The target is the lasso peptide biosynthesis B2 protein of a Bacteroidota bacterium.

Target sequence: MSSRNPVGRFFSLSAKEKKLFAEMALLVLWADVLTLFPLRYYKRCIEHVSSRKTENEEEFIRLVKKTLSRIRKYWFKEISCLAFSVATKKLLIRHGIPCILCIGLKKDNNRLSAHAWTYYKDIILTGYIPSESYTLIATL

Starting nanobody, numbered sequentially along the chain: EVQLQASGGGLVQAGGSLRLSCAASRSGLANWVFGWYRQAPGKQRELVASIWDETPGIYPDSVKGRFAISRDNAENTVYLQMNSLKPEDTAVYYCNTVRFGGRDFWGQGTQVTVSS

Here is the predicted structure of the unmutated complex.
Amino acid sequence: MSSRNPVGRFFSLSAKEKKLFAEMALLVLWADVLTLFPLRYYKRCIEHVSSRKTENEEEFIRLVKKTLSRIRKYWFKEISCLAFSVATKKLLIRHGIPCILCIGLKKDNNRLSAHAWTYYKDIILTGYIPSESYTLIATL
Amino acid sequence: EVQLQASGGGLVQAGGSLRLSCAASRSGLANWVFGWYRQAPGKQRELVASIWDETPGIYPDSVKGRFAISRDNAENTVYLQMNSLKPEDTAVYYCNTVRFGGRDFWGQGTQVTVSS
């Protein structure tokens, strides 16, 4: 009955869910700092997929999607799209899962803005961006 | 606030080369995406090259293999090397920059005319 209390909802999570939430939270803090610097200083940190094997990859991805949603909902401040996407890519590669960090331009009310997102296969993990609203310019 | 100065346009014969320059008014823009766009008369403005830090982005097929974007962070200048130019490359070329979660900034256009 404390479902509206963030602390109470966290304690109802399984051990797996808590562990992944903690890992992702640390990665968001890490990425929030690193993405203040030019890409050349942190690019190597997100290039190499670890040799770790994830037994049920599809189940893990479902858990990742839930974890990302929880982080976005309950984070204490706004998380930049670049930091969130870098953290998500780092999470997956730490677990031996290749993925692609994308950089694109979105046209919004006659203004261009730069956005980042992370794909796993054909799934965008870091949010919902309609394909017709952006132009892909770079991948990592 | 960023001001961009695009230069290097001109008249060139088909098969020739030009190098465009886009000079930024300040340093510290490595986390910003720089792009070159072109607009021919009666056509929509189209992206022809982009760069994030030192990493060139995807080129459209119309210019792939002929155009190359590069950057000199020491001078805060982004370059577009245009080789094997064709009459259909004739356009006004614009540079821009944009940061993640921020607004975009555009330079004045520079005319490129490729004669047959």
């Amino acid at each position: 009955m404390s479902s509206r209390n963030p602390v109470g909802r966290f304690f109802s999570l399984s051990a797996k869910e808590k562990k992944l939430f903690a890992e992702m939270a640390l990665l968001v803090l890490w990425a929030d700092v690193l993405t203040l610097f030019p890409l050349r200083y942190y690019k190597r940190c997100i290039e190499h997929v670890s040799s770790r094997k994830t037994e049920n990859e599809e189940e893990f991805i479902r858990l990742v999607k839930k974890t990302l949603s929880r982080i976005r909902k309950y984070w204490f401040k706004e998380i930049s799209c670049l930091a969130f996407s870098v953290a998500t890519k780092k999470l997956l590669i730490r677990h031996g899962i290749p993925c692609i960090l994308c950089i694109g331009l979105k046209k919004d009310n006659n203004r261009l803005s730069a956005h980042a997102w992370t794909y796993y296969k054909d799934i965008i993990l870091t949010g919902y961006i309609p394909s017709e609203s952006y132009t892909l310019i770079a991948t990592l | 606030e960023v001001q961009l100065q695009a230069s290097g346009g001109g008249l060139v014969q088909a098969g020739g080369s030009l190098r465009l320059s886009c000079a930024a008014s300040r340093s510290g823009l490595a986390n910003w995406v720089f792009g070159w766009y072109r607009q021919a008369p009666g056509k929509q403005r189209e992206l022809v090259a982009s760069i994030w830090d030192e990493t060139p982005g995807i080129y459209p097929d119309s210019v792939k293999g002929r155009f190359a974007i590069s950057r000199d962070n020491a001078e805060n200048t982004v370059y577009l090397q245009m080789n094997s130019l064709k009459p259909e490359d004739t356009a006004v070329y614009y540079c821009n920059t944009v940061r993640f979660g921020g607004r975009d900034f555009w330079g004045q256009g520079t005319q490129v005319t490729v004669s047959s």

All structures and binding outcomes here are computer predictions rather than measurements.

What happens with glutamate in place of Asp104, in the binder's CDR3?

Result: The mutation is predicted to be tolerated, and the starting design remains the current lead. Both acidic residues lie against the target's Leu112 and hydrogen-bond to its backbone, so the extra methylene changes little.

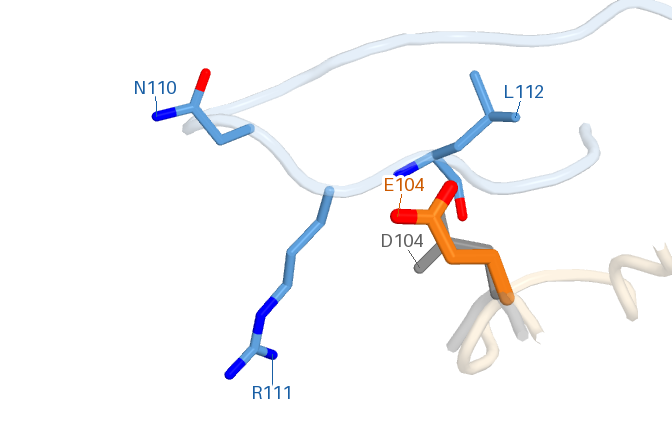
Glutamate replaces Asp104 near target Asn110, Arg111 and Leu112, with the old side chain gray, the new one orange and target residues blue. Only one of the repeated predictions is pictured each time, with dashes for its possible hydrogen bonds; the text follows the consensus of the predictions, so the two can differ.

What about phenylalanine in place of Ala30, in CDR1, with serine in place of Asp104?

Result: The predicted effect is neutral. Alanine meets only the target's Pro38, while the ring also reaches Leu36 and Phe37. Serine stays against target Leu112 but loses the hydrogen bond. The changes may offset each other, or neither may matter much.

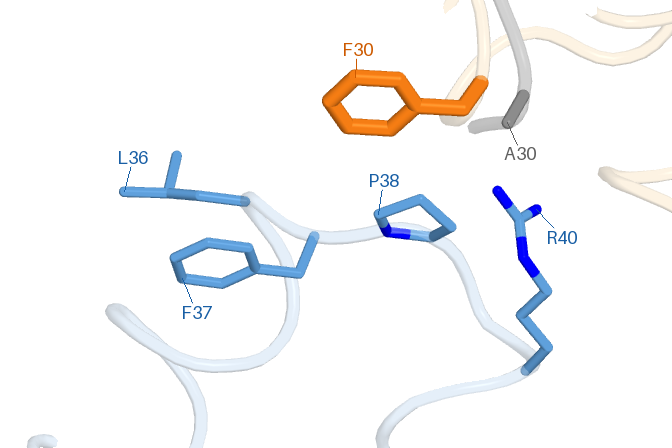
Phenylalanine replaces Ala30 near target Leu36, Phe37, Pro38 and Arg40.

Does reversing the charge matter, with lysine in place of Asp104?

Result: The calculation is essentially indifferent. Lysine gives up both the hydrogen bond and the packing at target Leu112 and finds no lasting partner, which suggests that this design depends little on either.

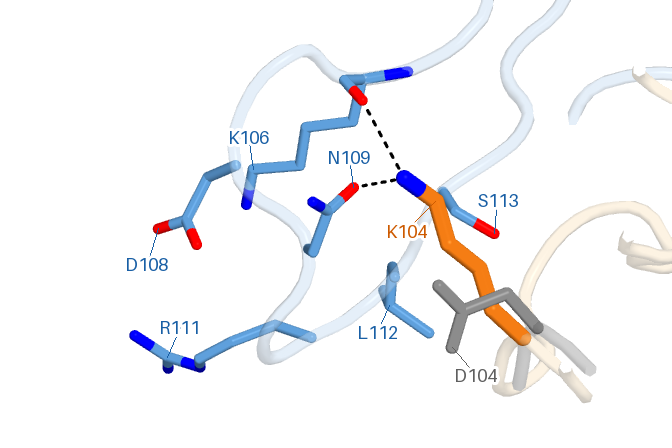
Lysine replaces Asp104 near target Arg111, Leu112 and Ser113.

How does the binder fare with tyrosine in place of Glu54, in CDR2, and serine in place of Phe100, in CDR3?

Result: This mutant is predicted to be severely damaging. Glu54 forms a salt bridge with the target's Arg40, and Phe100 nestles among target Cys81, Leu82, Ile103, Ala114, His115 and Ala116. Tyrosine lacks the charge, and serine is too small and polar to fill that largely hydrophobic site. Either loss could be responsible, and the mutant cannot be placed reliably enough to read new contacts.

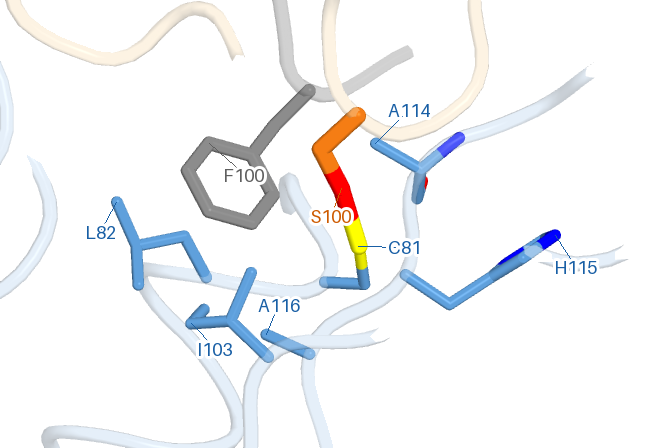
Serine replaces Phe100, shown with target Cys81, Leu82, Ile103, Ala114, His115 and Ala116.

What comes of arginine in place of Gly102 and methionine in place of Arg103, both in CDR3?

Result: Little change in binding is expected. Like glycine, the new arginine only grazes target Leu112 and Ser113. Methionine rests against target Arg111, which the old arginine merely brushes. Both positions seem peripheral.

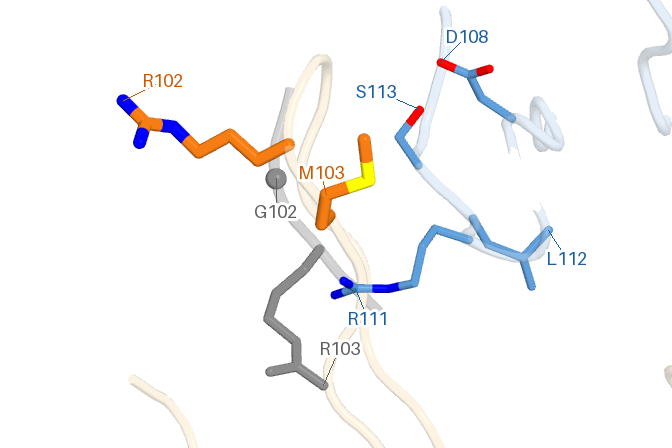
Arginine replaces Gly102 and methionine replaces Arg103 near target Asp108, Arg111, Leu112 and Ser113.

Suppose we put methionine in place of Asn31, in CDR1, and leucine in place of Asp53, in CDR2?

Result: The pair is predicted to diminish binding. Asn31 hydrogen-bonds to the target backbone at Thr35 and Phe37, whereas methionine just leans on Phe37 and Pro38. Leucine keeps the contact with target Leu39 but loses aspartate's salt bridge and backbone hydrogen bond to Arg40. Although binder Thr55 gains a contact with target Ala138, the loss of polar partners for this stretch of backbone plausibly costs more.

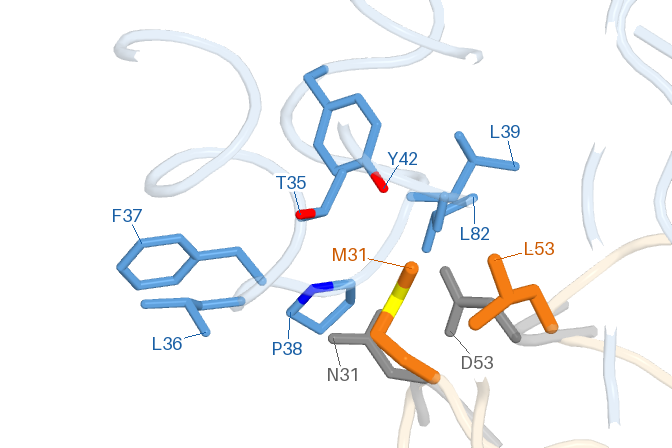
Methionine replaces Asn31 and leucine replaces Asp53 near target Thr35, Phe37, Pro38 and Leu39.

And asparagine in place of Asp53, with leucine in place of Gly101 in CDR3?

Result: Predicted binding holds level. Asparagine gives up the bonds to target Arg40 but stays against Leu39 and hydrogen-bonds to its backbone, while binder Asn31 gains contacts with target Tyr42 and Leu82. Leucine skims target Ala114, as glycine does, and also Cys81. The salt bridge from position 53 appears dispensable.

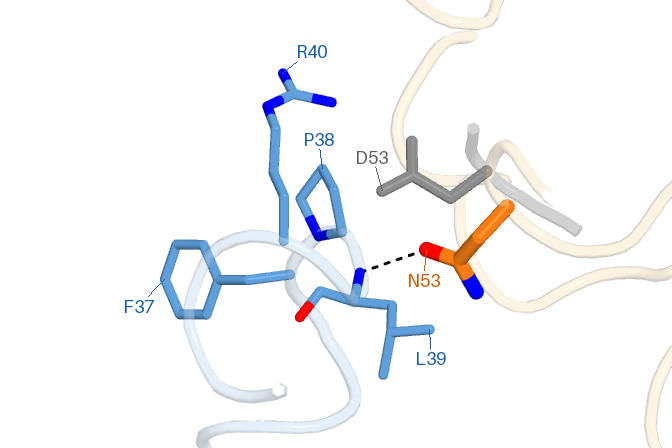
Asparagine replaces Asp53 beside target Phe37, Pro38, Leu39 and Arg40.

What if asparagine in place of Asp53 comes with glutamate in place of Asp104?

Result: The combination is favored by the calculation and becomes the current lead. Asn53 again exchanges the bonds to target Arg40 for a hydrogen bond to the Leu39 backbone, and binder Asn31 reaches target Leu82. Glu104 keeps aspartate's contacts with target Leu112. Both mutations have appeared in neutral mutants, and the contacts do not explain why this pairing does better.

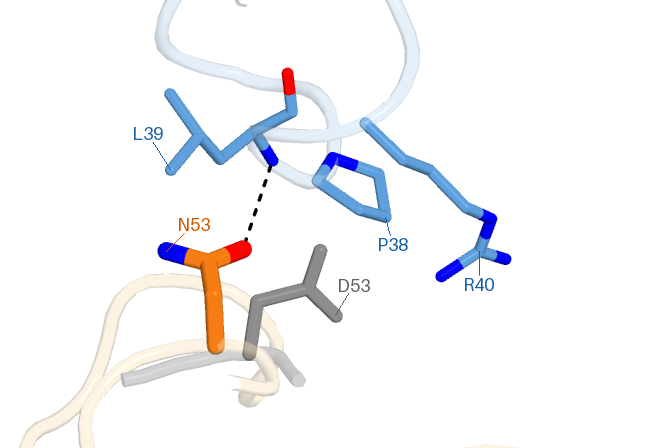
Asparagine replaces Asp53 next to target Pro38, Leu39 and Arg40.

On this new background, what does methionine in place of Phe100 do?

Result: It is predicted to boost binding, and the mutant takes over as the current lead. Methionine loses the ring's contact with target Leu82 but retains Cys81, Ile103, Ala114, His115 and Ala116. Its flexible hydrophobic chain may fit the site more comfortably than a rigid ring, though the contacts alone show no gain.

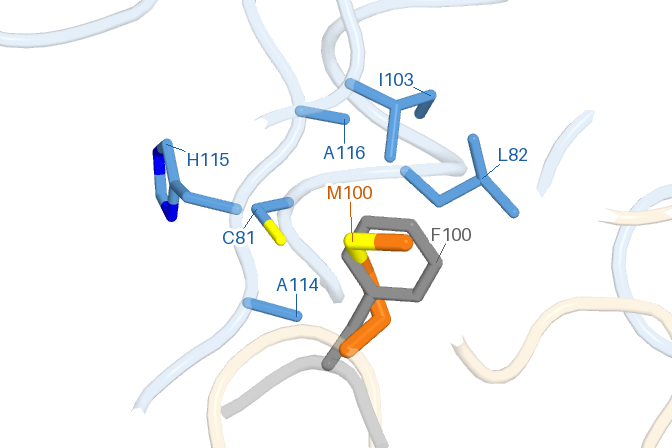
Methionine replaces Phe100 among target Cys81, Leu82, Ile103, Ala114, His115 and Ala116.

Where do proline in place of Ser50, in CDR2, and lysine in place of Gly102 take us?

Result: Together they are expected to hurt. Proline touches target Ile137 just as serine does. Glycine brushes target Leu112, Ser113 and Ala114, and lysine has similarly faint contacts with Glu78 and Leu112. The contacts offer no clear cause. Proline may strain the binder's backbone, but it is not tested alone.

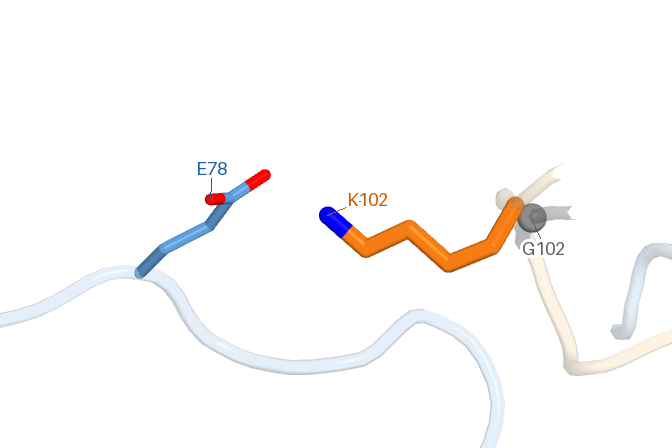
Lysine replaces Gly102 near target Glu78.

Is anything altered by serine in place of Ala30?

Result: The swap is predicted to be tolerated. Both small side chains sit against the target's Pro38, and the added hydroxyl finds no hydrogen-bond partner on the target.

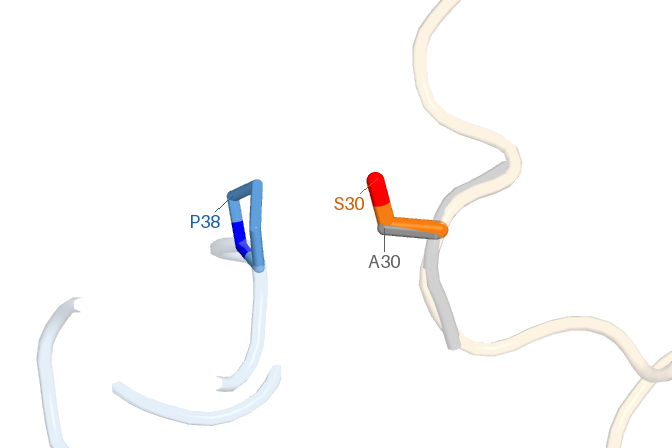
Serine replaces Ala30 beside target Pro38.

What follows from leucine in place of Ser50 and glycine in place of Arg103?

Result: The predicted effect is positive, making this the current lead. Serine meets only target Ile137, while leucine spans Leu105, Thr135 and Ile137, a largely hydrophobic strand surface that suits its branched chain. Arg103 has no stable partner, and glycine just grazes target Leu112.

Other contacts shift too. Binder Glu54 adds packing and a backbone hydrogen bond at target Arg40, and binder Ile58 meets target Ile137. Meanwhile, binder Asn31, Val33 and Trp52 lose contacts with target Phe37, Leu105 and Ala138, respectively. Leucine's wider coverage is a plausible cause, but glycine may contribute.

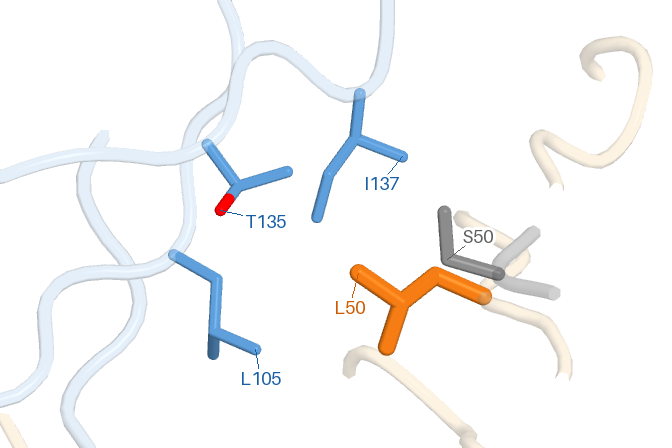
Leucine replaces Ser50 against target Leu105, Thr135 and Ile137.

How does CDR3 respond to proline in place of Arg99?

Result: No real shift in binding is predicted. Arginine hardly reaches target Ala114, whereas proline forms a main-chain hydrogen bond with it. That bond brings no evident advantage, and the arginine side chain seems unnecessary.

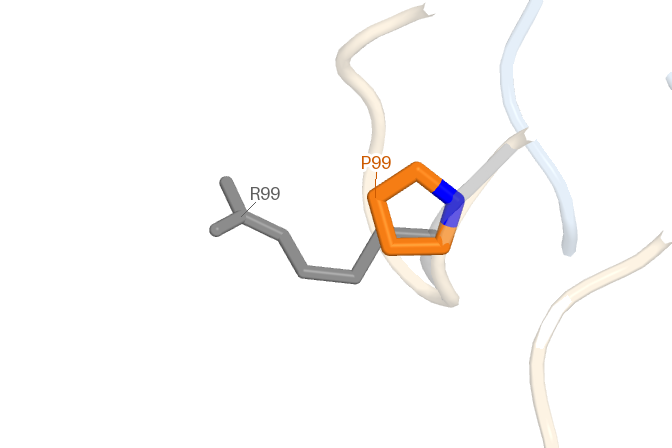
Proline replaces Arg99, with no target residue close enough to be drawn.

What should we expect from aspartate in place of Leu50 and tyrosine in place of Gly101?

Result: This mutant is strongly disfavored by the calculation. Aspartate keeps the contact with target Ile137 but loses Leu105 and Thr135. Tyrosine preserves glycine's main-chain hydrogen bond to target Ala114 and adds contacts with Cys81 and His115. Elsewhere, binder Glu54 and Ile58 lose their recent gains, while Asn31 and Val33 recover their lost contacts. A charge against a hydrophobic surface is a likely liability, though the bulky tyrosine could share the blame.

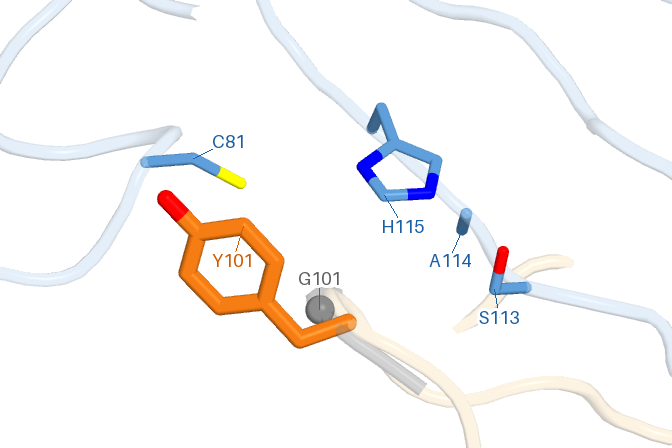
Tyrosine replaces Gly101 near target Cys81, Ser113, Ala114 and His115.

Does glutamine in place of Gly102 make a difference?

Result: The predicted effect is negligible. Glycine's faint contacts with target Leu112, Ser113 and Ala114 disappear, and glutamine forms no persistent ones, as fits a position at the rim of the interface.

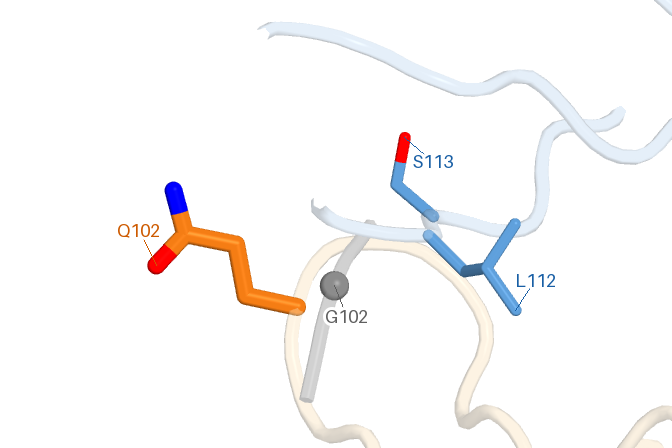
Glutamine replaces Gly102 near target Leu112 and Ser113.

What about threonine in place of Ile51, in CDR2?

Result: It is expected neither to help nor to hurt. Both residues only skim target Ile137. Binder Asn31 gains hydrogen bonds to target Tyr42 and the Phe37 backbone, without apparent benefit.

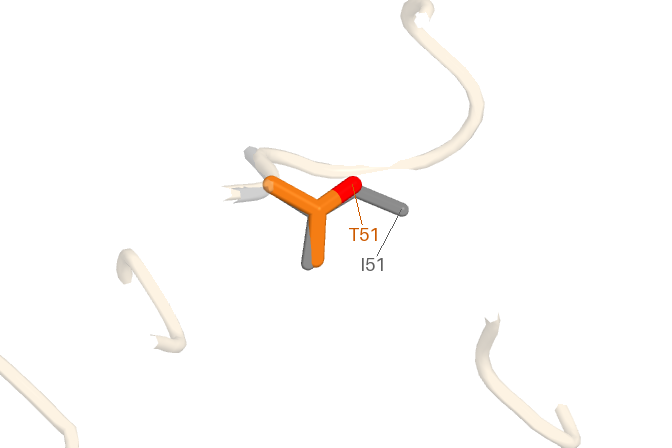
Threonine replaces Ile51, with no target residue close enough to be drawn.

The best design overall carries Leu50, Asn53, Met100, Gly103 and Glu104. It is predicted to bind far better than the starting nanobody, with a confidently modelled interface.

Final sequence: EVQLQASGGGLVQAGGSLRLSCAASRSGLANWVFGWYRQAPGKQRELVALIWNETPGIYPDSVKGRFAISRDNAENTVYLQMNSLKPEDTAVYYCNTVRMGGGEFWGQGTQVTVSS

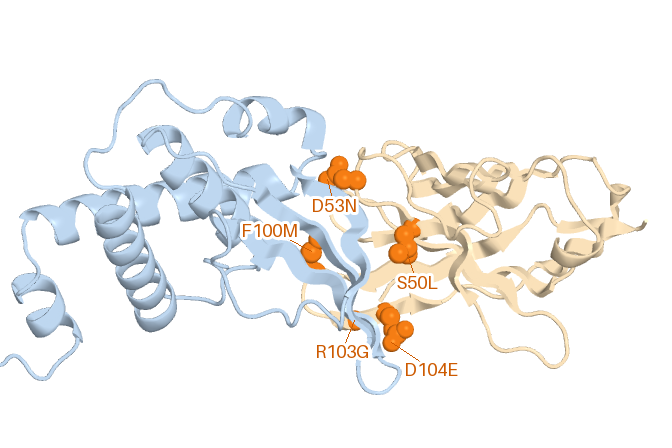
The final complex shows the target in pale blue, the binder in pale orange and the side chains that differ from the start as orange spheres.

So what does this target want from a binder? The predictions favor hydrophobic coverage of its strands: methionine over phenylalanine at binder position 100, against target Cys81, Ile103, Ala114 and His115, and probably leucine at 50, against target Leu105, Thr135 and Ile137. Binder Trp52 and Val98, never varied, supply further hydrophobic contact.

Along the target's stretch from Thr35 to Arg40, the predictions favor polar partners: binder Asn31 and Asn53 for the backbone, and Glu54 for the charge of Arg40. Binder positions 30, 51, 99 and 102 to 104 appear more permissive, although Gly103 and Glu104 each arrive in a favored pair.

The combinations to avoid, by these predictions, are serine at 100 with tyrosine at 54, hydrophobic residues at both 31 and 53, proline at 50 with lysine at 102, and aspartate at 50 with tyrosine at 101. Each is tested only as a pair, so neither member can be blamed alone.